# Reshaping an antibody against Pichia dynein light chain

The target was dynein light chain from Pichia, a small subunit of the dynein motor complex. The site spanned several strands, an adjoining helix and nearby loops.

Target sequence: MSSENINVKSTDLDDETKTHIVDILSSLYNEHKTQPSQLATAIKTKLDEELGSPWHVIVGKSFCSSISHEPKGFIYLYIENYAILCFKTA

Starting antibody Fv: VH: QVQLVQSGAEVKKPGASVKVSCRASGYTSDKYILSWVRQAPGQGLEWMGWIIPLFSLKDYSQKLQGRVTMTTDTSTNTVYMELRTLQSDDTAVYYCARTEITPTMTLSEISFQVWGQGTTVTVSS VL: DVVMTQSPLSLPVTLGQPASISCRSSQSVVDGDGNTYLNWFQQGPGQSPRRLIYKASNRASGVPDRFSGSGSGTDFTLKISRVEAEDVGVYYCMQTIEMPFTFGGGTKVEIK

Backbone model:
Amino acid sequence: MSSENINVKSTDLDDETKTHIVDILSSLYNEHKTQPSQLATAIKTKLDEELGSPWHVIVGKSFCSSISHEPKGFIYLYIENYAILCFKTA
Amino acid sequence: QVQLVQSGAEVKKPGASVKVSCRASGYTSDKYILSWVRQAPGQGLEWMGWIIPLFSLKDYSQKLQGRVTMTTDTSTNTVYMELRTLQSDDTAVYYCARTEITPTMTLSEISFQVWGQGTTVTVSS
Amino acid sequence: DVVMTQSPLSLPVTLGQPASISCRSSQSVVDGDGNTYLNWFQQGPGQSPRRLIYKASNRASGVPDRFSGSGSGTDFTLKISRVEAEDVGVYYCMQTIEMPFTFGGGTKVEIK
């Protein structure tokens, strides 16, 4: 099992959903970490299936910045040097 | 069609600050990335940073870290870029540029689909 | 930082003739998915830049088919098959494989 640093930067999800999504993202990251477009697609597919559609997923290397949260079904986190933003739309 | 309309030209003294606005007109989604790019007189283009207005999520060029702040007013579809502690080499035309967010995206897909008209900022004593 | 080098710096052309602009990156701009993150922009005199090409070879909407992009890895070319008067201006390449995003120094196209 690879050791990765996971840092949830901001979310409005409840703790149970947050934990579930973090587990999903960690697993998919380990599978796709050299292929960011495939990672984004895999995350969206899994979130749409398990938490209802539609989700948007943005993946990028290391973007460190200040963040102001917004309500409504999102999570923003780092796994190692990858930043991942997932948010649900209406 | 989306158009980006920027605030007017500014003349500033060294040490001052400038705040440039970029407002989207025409209907578009609220799912976009707005980037800022500047161009010194007779020079090429320099990327300054980006913001996702929906979340006020942003990142800045390391060169400008500490001097630049980007903020949003979502009620007016306006993004602001403030550059502080101005020096003469900050004299440039400042552009905003927009990239639409797709359902799955990487940050490498930022491609500046639409540009504002530019805002001239002159820093002189 | 990824350094983008364009050549030539100035390109005088005759109307109706082809033009070719080179862009070289200091490192690969291809990611693990095989996507090539090289963009081309045109800036007419006194105007804002506009996007011409994204992902090395895809023409943006509304860009005439006389513009084409090619290349891979670190070496890229923008071609204009038949230069028209409206094609004057400065052309920039830009990489987005990693931050900071960086532009080439520009190639000025002029009608001689």
């Amino acid at each position: 099992m690879s050791s990765e640093n996971i840092n949830v930067k901001s979310t409005d999800l409840d703790d149970e959903t947050k934990t579930h999504i973090v587990d999903i993202l960690s697993s998919l990251y380990n599978e796709h970490k050299t292929q960011p477009s495939q990672l984004a697609t895999a995350i969206k597919t899994k979130l749409d299936e398990e938490l209802g559609s539609p989700w948007h997923v943005i993946v990028g290397k290391s973007f460190c910045s200040s963040i102001s949260h917004e309500p409504k079904g999102f999570i923003y986190l780092y796994i190692e040097n990858y930043a991942i933003l997932c948010f649900k739309t209406a | 069609q989306v158009q980006l309309v920027q605030s007017g030209a500014e003349v500033k003294k060294p040490g001052a600050s400038v705040k440039v606005s970029c407002r989207a007109s025409g209907y578009t989604s609220d799912k976009y990335i707005l980037s800022w790019v500047r161009q010194a007189p007779g020079q090429g283009l320099e990327w300054m940073g980006w913001i996702i207005p929906l979340f006020s999520l942003k990142d800045y060029s390391q060169k400008l870290q500490g001097r630049v702040t980007m903020t949003t007013d979502t009620s007016t579809n306006t993004v602001y870029m403030e550059l502080r502690t101005l020096q003469s080499d900050d004299t440039a035309v400042y552009y905003c540029a927009r990239t639409e967010i797709t359902p799955t995206m990487t940050l490498s897909e930022i491609s500046f689909q639409v540009w504002g008209q530019g805002t001239t900022v002159t820093v002189s004593s | 930082d990824v350094v983008m080098t364009q050549s030539p710096l100035s390109l005088p052309v005759t109307l109706g003739q082809p033009a070719s602009i080179s862009c070289r990156s200091s490192q690969s701009v291809v990611d693990g998915d095989g996507n090539t993150y090289l963009n081309w922009f045109q800036q007419g005199p006194g105007q804002s830049p506009r996007r011409l090409i994204y992902k090395a070879s895809n023409r943006a909407s509304g860009v005439p088919d006389r513009f084409s992009g090619s290349g891979s890895g670190t070496d890229f070319t923008l071609k204009i098959s038949r230069v028209e008067a409206e094609d004057v201006g400065v052309y920039y390449c830009m990489q987005t494989i990693e931050m900071p995003f960086t532009f080439g120094g520009g190639t000025k196209v002029e009608i001689k």

All structures and binding changes here were computed, not measured. Numbering is sequential along each chain, and "heavy-chain" and "light-chain" always refer to the antibody.

Initially, heavy-chain P103, M105 and L107 in CDR-H3 formed backbone hydrogen bonds along the target strand carrying V57 and V59. CDR-H2 covered a largely hydrophobic patch, while light-chain D33 and N35 hydrogen-bonded to target S37. Each step modified the current lead, the best design so far.

## Step 1: heavy-chain T106->S + L107->Y

Predicted binding was much weaker, and the antibody could not be placed reliably. Heavy-chain T106 had rested against target P36 and S37, and heavy-chain L107 against target I58 and G60. Tyrosine may have crowded that strand, or serine may have offered too little packing.

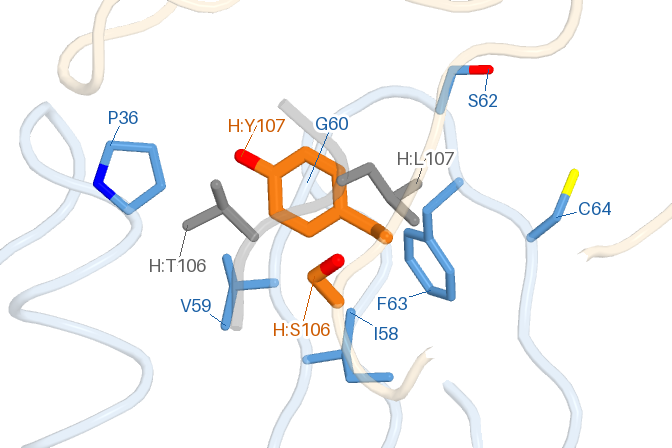
Heavy-chain T106->S + L107->Y near target P36, I58 and G60, with old side chains gray, new ones orange and target residues blue. Throughout, dashed lines are the polar contacts of just the one model drawn; the text follows the consensus of the predictions, so the two can differ.

## Step 2: heavy-chain L57->Y + light-chain Y37->I

This pair was expected to reduce affinity sharply. Heavy-chain L57 had contacted target I67 and Y76, whereas light-chain Y37 only grazed target S37. A ring at heavy-chain 57 may have been too bulky, but no dependable pose emerged to show it.

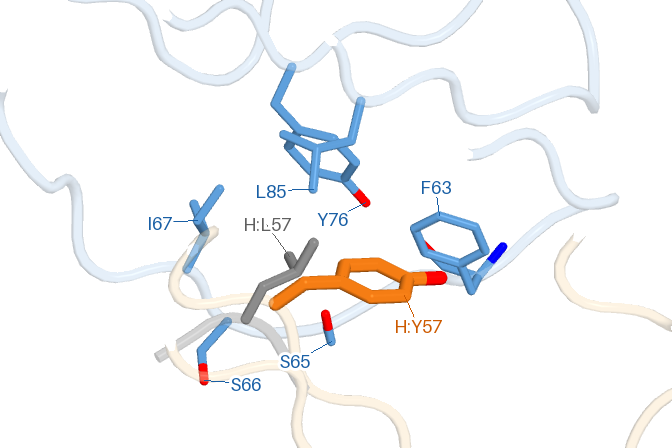
Heavy-chain L57->Y, overlaid on the earlier pose, near target I67 and Y76.

## Step 3: heavy-chain I101->V + light-chain N35->I

Predicted binding weakened. The valine still packed against target I58, but the light-chain isoleucine could not reproduce asparagine's hydrogen bond to target S37. Light-chain D33 also lost its bond to the backbone of target Q38. These polar losses offered a plausible explanation.

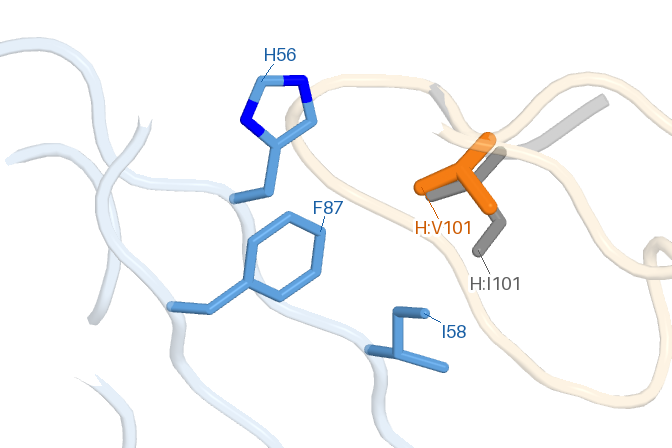
Heavy-chain I101->V beside target H56, I58 and F87.

## Step 4: heavy-chain F55->V + L57->S

These replacements were expected to enhance affinity, and both entered the current lead. The valine kept target F87 but gave up F74 and L85; the serine kept target I67 but gave up Y76. Elsewhere, heavy-chain M105 gained packing against target I58, while heavy-chain K31 and T106 lost some. Smaller side chains perhaps let CDR-H2 settle more comfortably, although the contacts alone did not explain the gain.

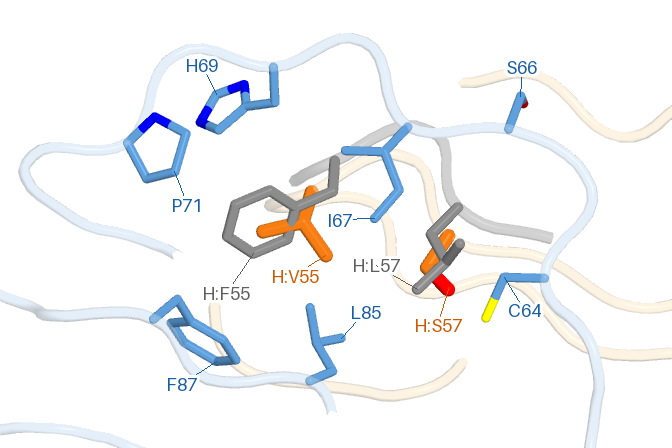
Heavy-chain F55->V + L57->S among target I67, L85 and F87.

## Step 5: heavy-chain S56->G + T106->V

Predicted binding was stronger, and this variant became the current lead. Valine, shaped like threonine but nonpolar, packed against target S37 as well as P36. Glycine surrendered packing against target S68, but neighboring heavy-chain V55 gained a backbone hydrogen bond to that residue and contact with target P71. Glycine's flexibility may have allowed this. Heavy-chain M105 lost its packing against target I58.

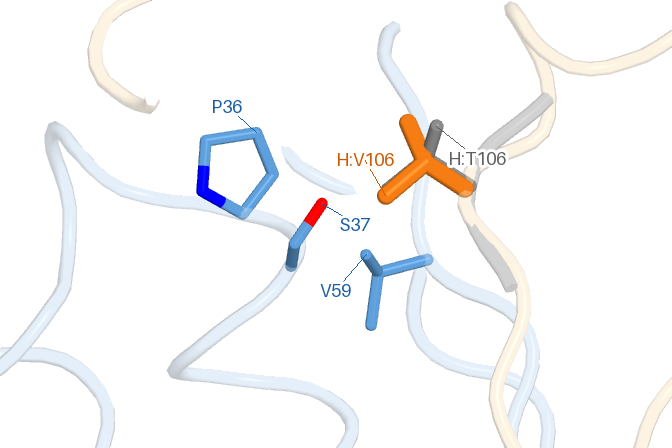
Heavy-chain T106->V beside target P36, S37 and V59.

## Step 6: heavy-chain T102->Q + P103->Q

The glutamines were expected to reduce affinity. Heavy-chain 102 still only brushed target H56, while heavy-chain 103 kept its backbone bond to target V57 and added packing against H56. The contacts gave no clear cause; losing proline's rigidity may have loosened the loop.

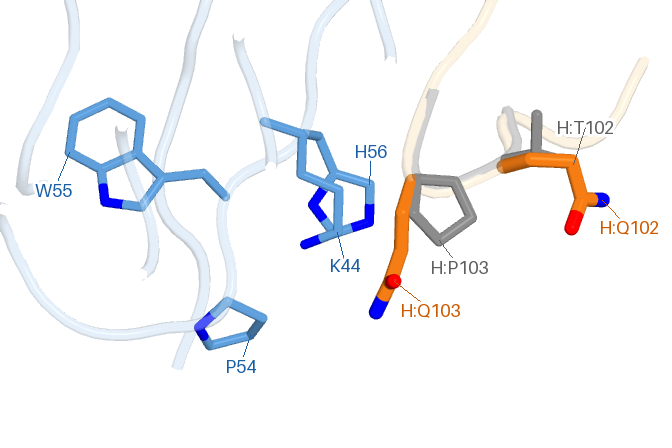
Heavy-chain T102->Q + P103->Q near target K44, W55 and H56.

## Step 7: heavy-chain L54->I + V55->K

Predicted binding became far weaker, with no trustworthy pose. Both original residues had contacted target F87, and the valine also met target I67 and P71. Burying a charged lysine among these nonpolar groups was probably costly.

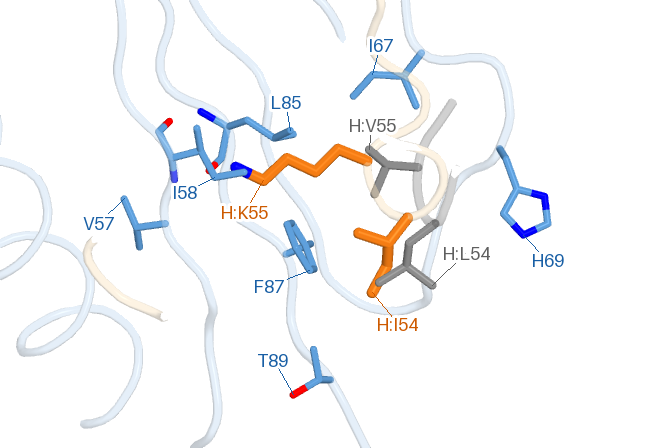
Heavy-chain L54->I + V55->K, overlaid on the earlier pose, near target I67 and F87.

## Step 8: heavy-chain K31->Y + light-chain G32->V

This combination was expected to reduce affinity greatly. Tyrosine lost lysine's contacts with target H56 and T89, while valine packed against target T34, P36 and Y82. The pose shifted: CDR-H2 gained hydrogen bonds to target S65 and S66, but lost its backbone bond to S68 and some hydrophobic packing. The added bulk may have displaced the antibody.

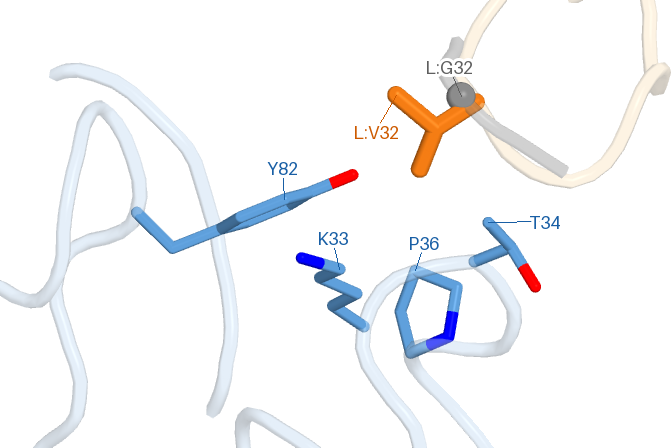
Light-chain G32->V near target T34, P36 and Y82, with the old antibody overlaid on the new pose.

## Step 9: heavy-chain S57->Y + L107->R

Predicted binding was much weaker, and the antibody's placement was uncertain. The serine had made only glancing contacts, while the leucine lay against target F63. Tyrosine may again have been too large at heavy-chain 57, or arginine's charge ill suited to leucine's hydrophobic surroundings.

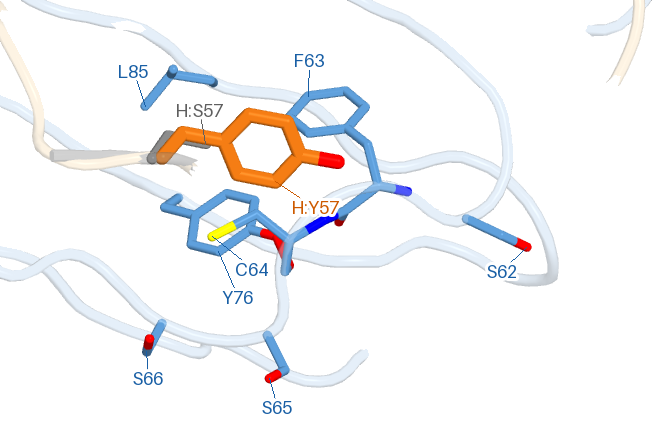
Heavy-chain S57->Y, overlaid on the earlier pose, near target F63, C64 and L85.

## Step 10: heavy-chain P53->G + V106->Q

A large reduction in affinity was expected, and no reliable complex emerged. The proline had only skimmed target H69, but may have shaped CDR-H2. Glutamine put a long polar chain where compact valine had met target P36 and S37. Either could have been responsible.

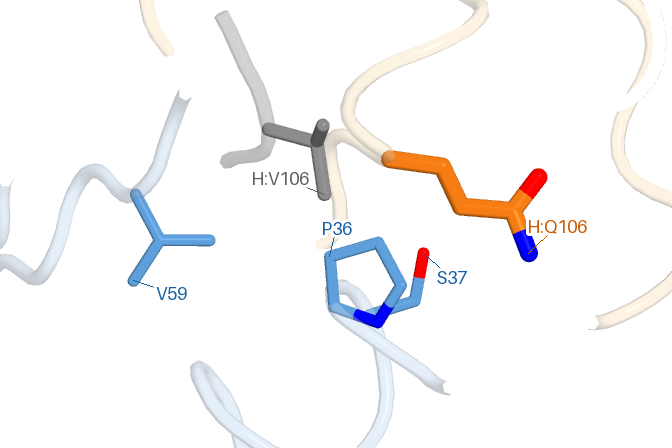
Heavy-chain V106->Q, overlaid on the earlier pose, near target P36 and S37.

## Step 11: heavy-chain V106->I + light-chain D33->S

Predicted binding fell steeply, leaving the pose unresolved. Light-chain D33 had hydrogen-bonded to both the backbone and side chain of target S37, near a helix's start, where negative charge is often favorable. Serine removed that charge, while isoleucine may have crowded target P36.

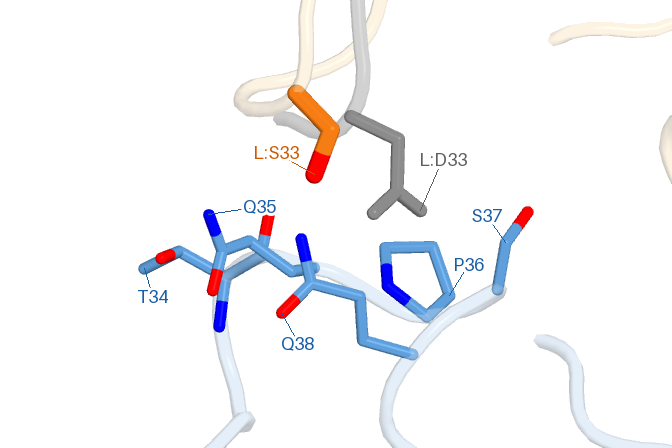
Light-chain D33->S, overlaid on the earlier pose, near target Q35, S37 and Q38.

## Step 12: light-chain D33->S + Y37->F

Predicted binding was far weaker. Serine bonded to target Q38 and the S37 backbone, but lost aspartate's packing and its bond to the S37 side chain. Phenylalanine made no lasting contact, and heavy-chain V55 lost its bond to target S68. This again suggested that aspartate mattered, without isolating it.

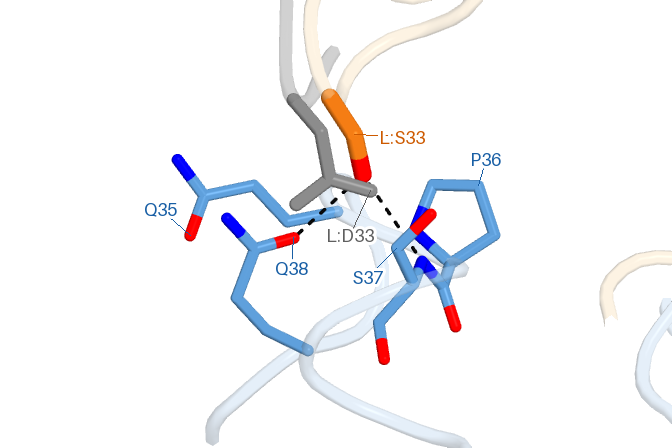
Light-chain D33->S beside target Q35, S37 and Q38.

## Step 13: heavy-chain L107->R + light-chain D33->E

These replacements were expected to reduce affinity severely, and gave no credible pose. Glutamate preserved the charge but may have been too long for aspartate's bonds to target S37. Arginine in place of the leucine beside target F63 could equally have caused the loss.

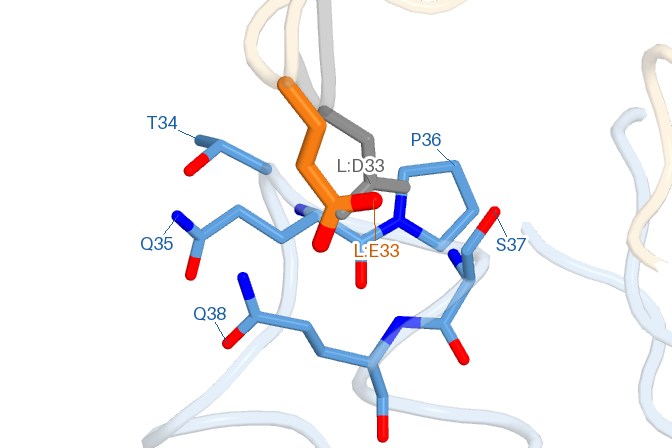
Light-chain D33->E, overlaid on the earlier pose, near target Q35 and S37.

## Step 14: heavy-chain D59->N + T104->R

Much weaker binding was predicted. Asparagine still grazed target S62, F63 and C64, and arginine, like threonine, lay against target A40, T41 and K44. Heavy-chain I101 even gained contact with target F87. The contacts did not explain the result, though repulsion between arginine and target K44 was possible.

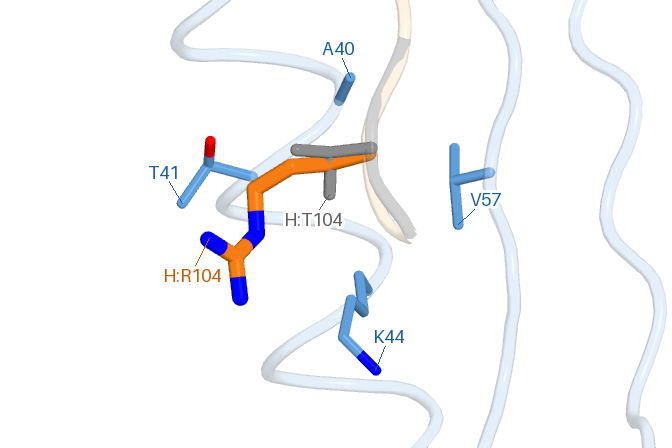
Heavy-chain T104->R beside target A40, T41 and K44.

## Step 15: heavy-chain K31->L + M105->F

This pair was expected to enhance affinity and joined the current lead. Leucine kept contact with target H56 and exchanged T89 for F87. Phenylalanine preserved the backbone bonds to target V57 and V59 and added packing against I58. Together, these hydrophobic contacts apparently outweighed the lost hydrogen bond between light-chain N35 and target S37.

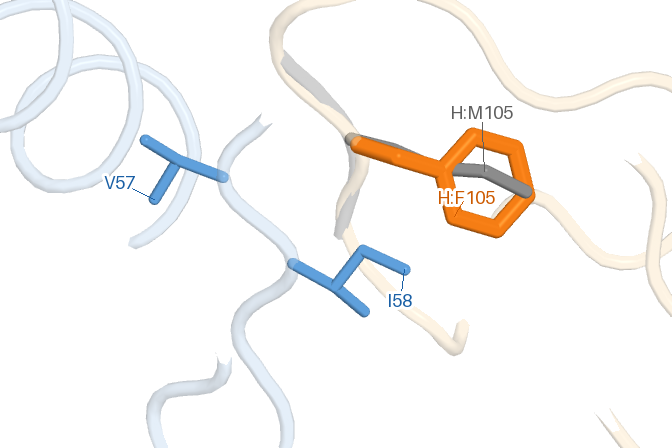
Heavy-chain M105->F beside target V57 and I58.

## Step 16: heavy-chain L54->I + light-chain V29->L

Predicted binding was essentially unchanged, so the current lead stayed. Isoleucine met target F87 as leucine had, and light-chain 29 still made no stable contact. This tolerance pointed to lysine as the likelier problem in step 7.

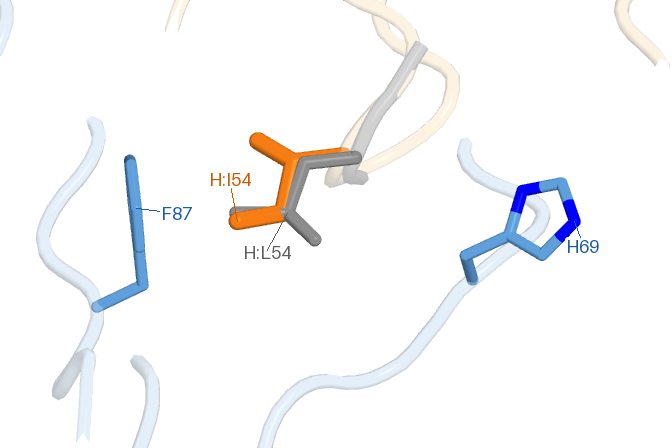
Heavy-chain L54->I beside target H69 and F87.

## The resulting design

The best design came from step 15 and carried heavy-chain K31->L + F55->V + S56->G + L57->S + M105->F + T106->V. Its predicted binding was far stronger than the starting antibody's, and its interface was modelled with confidence.

Final sequence: VH: QVQLVQSGAEVKKPGASVKVSCRASGYTSDLYILSWVRQAPGQGLEWMGWIIPLVGSKDYSQKLQGRVTMTTDTSTNTVYMELRTLQSDDTAVYYCARTEITPTFVLSEISFQVWGQGTTVTVSS VL: DVVMTQSPLSLPVTLGQPASISCRSSQSVVDGDGNTYLNWFQQGPGQSPRRLIYKASNRASGVPDRFSGSGSGTDFTLKISRVEAEDVGVYYCMQTIEMPFTFGGGTKVEIK

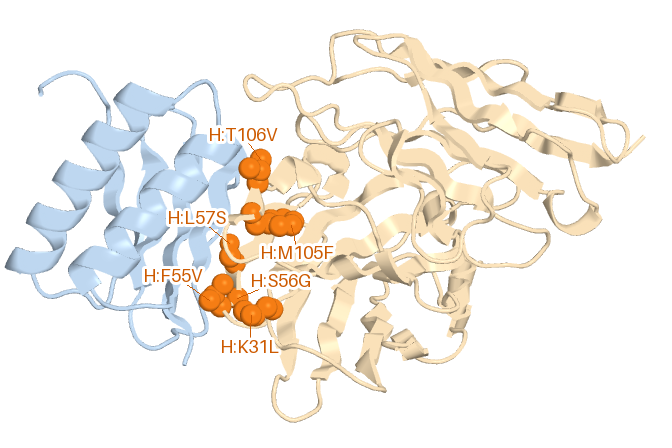
The final complex, with the target pale blue, the antibody pale orange and replaced side chains as orange spheres.

## What the predictions favored

The predictions favored a CDR-H3 whose backbone paired with target V57 and V59, supported by hydrophobic heavy-chain I101, F105 and L107 around target I58. Rigid heavy-chain P103 and compact, uncharged T104 and V106 suited the adjoining helix.

Target F87 was best met by aliphatic residues: heavy-chain L31, V55 and either leucine or isoleucine at 54. Small heavy-chain G56 and S57 accompanied backbone bonding from V55 to target S68 and H69. Light-chain D33 supplied the polar anchor at target S37.

The predictions argued against tyrosine at heavy-chain 57 or 107, positive charge at heavy-chain 55, 104 or 107, extra bulk at heavy-chain 106 or light-chain 32, and replacing light-chain D33. Because every replacement was tried with a partner, these single-position preferences remained inferences.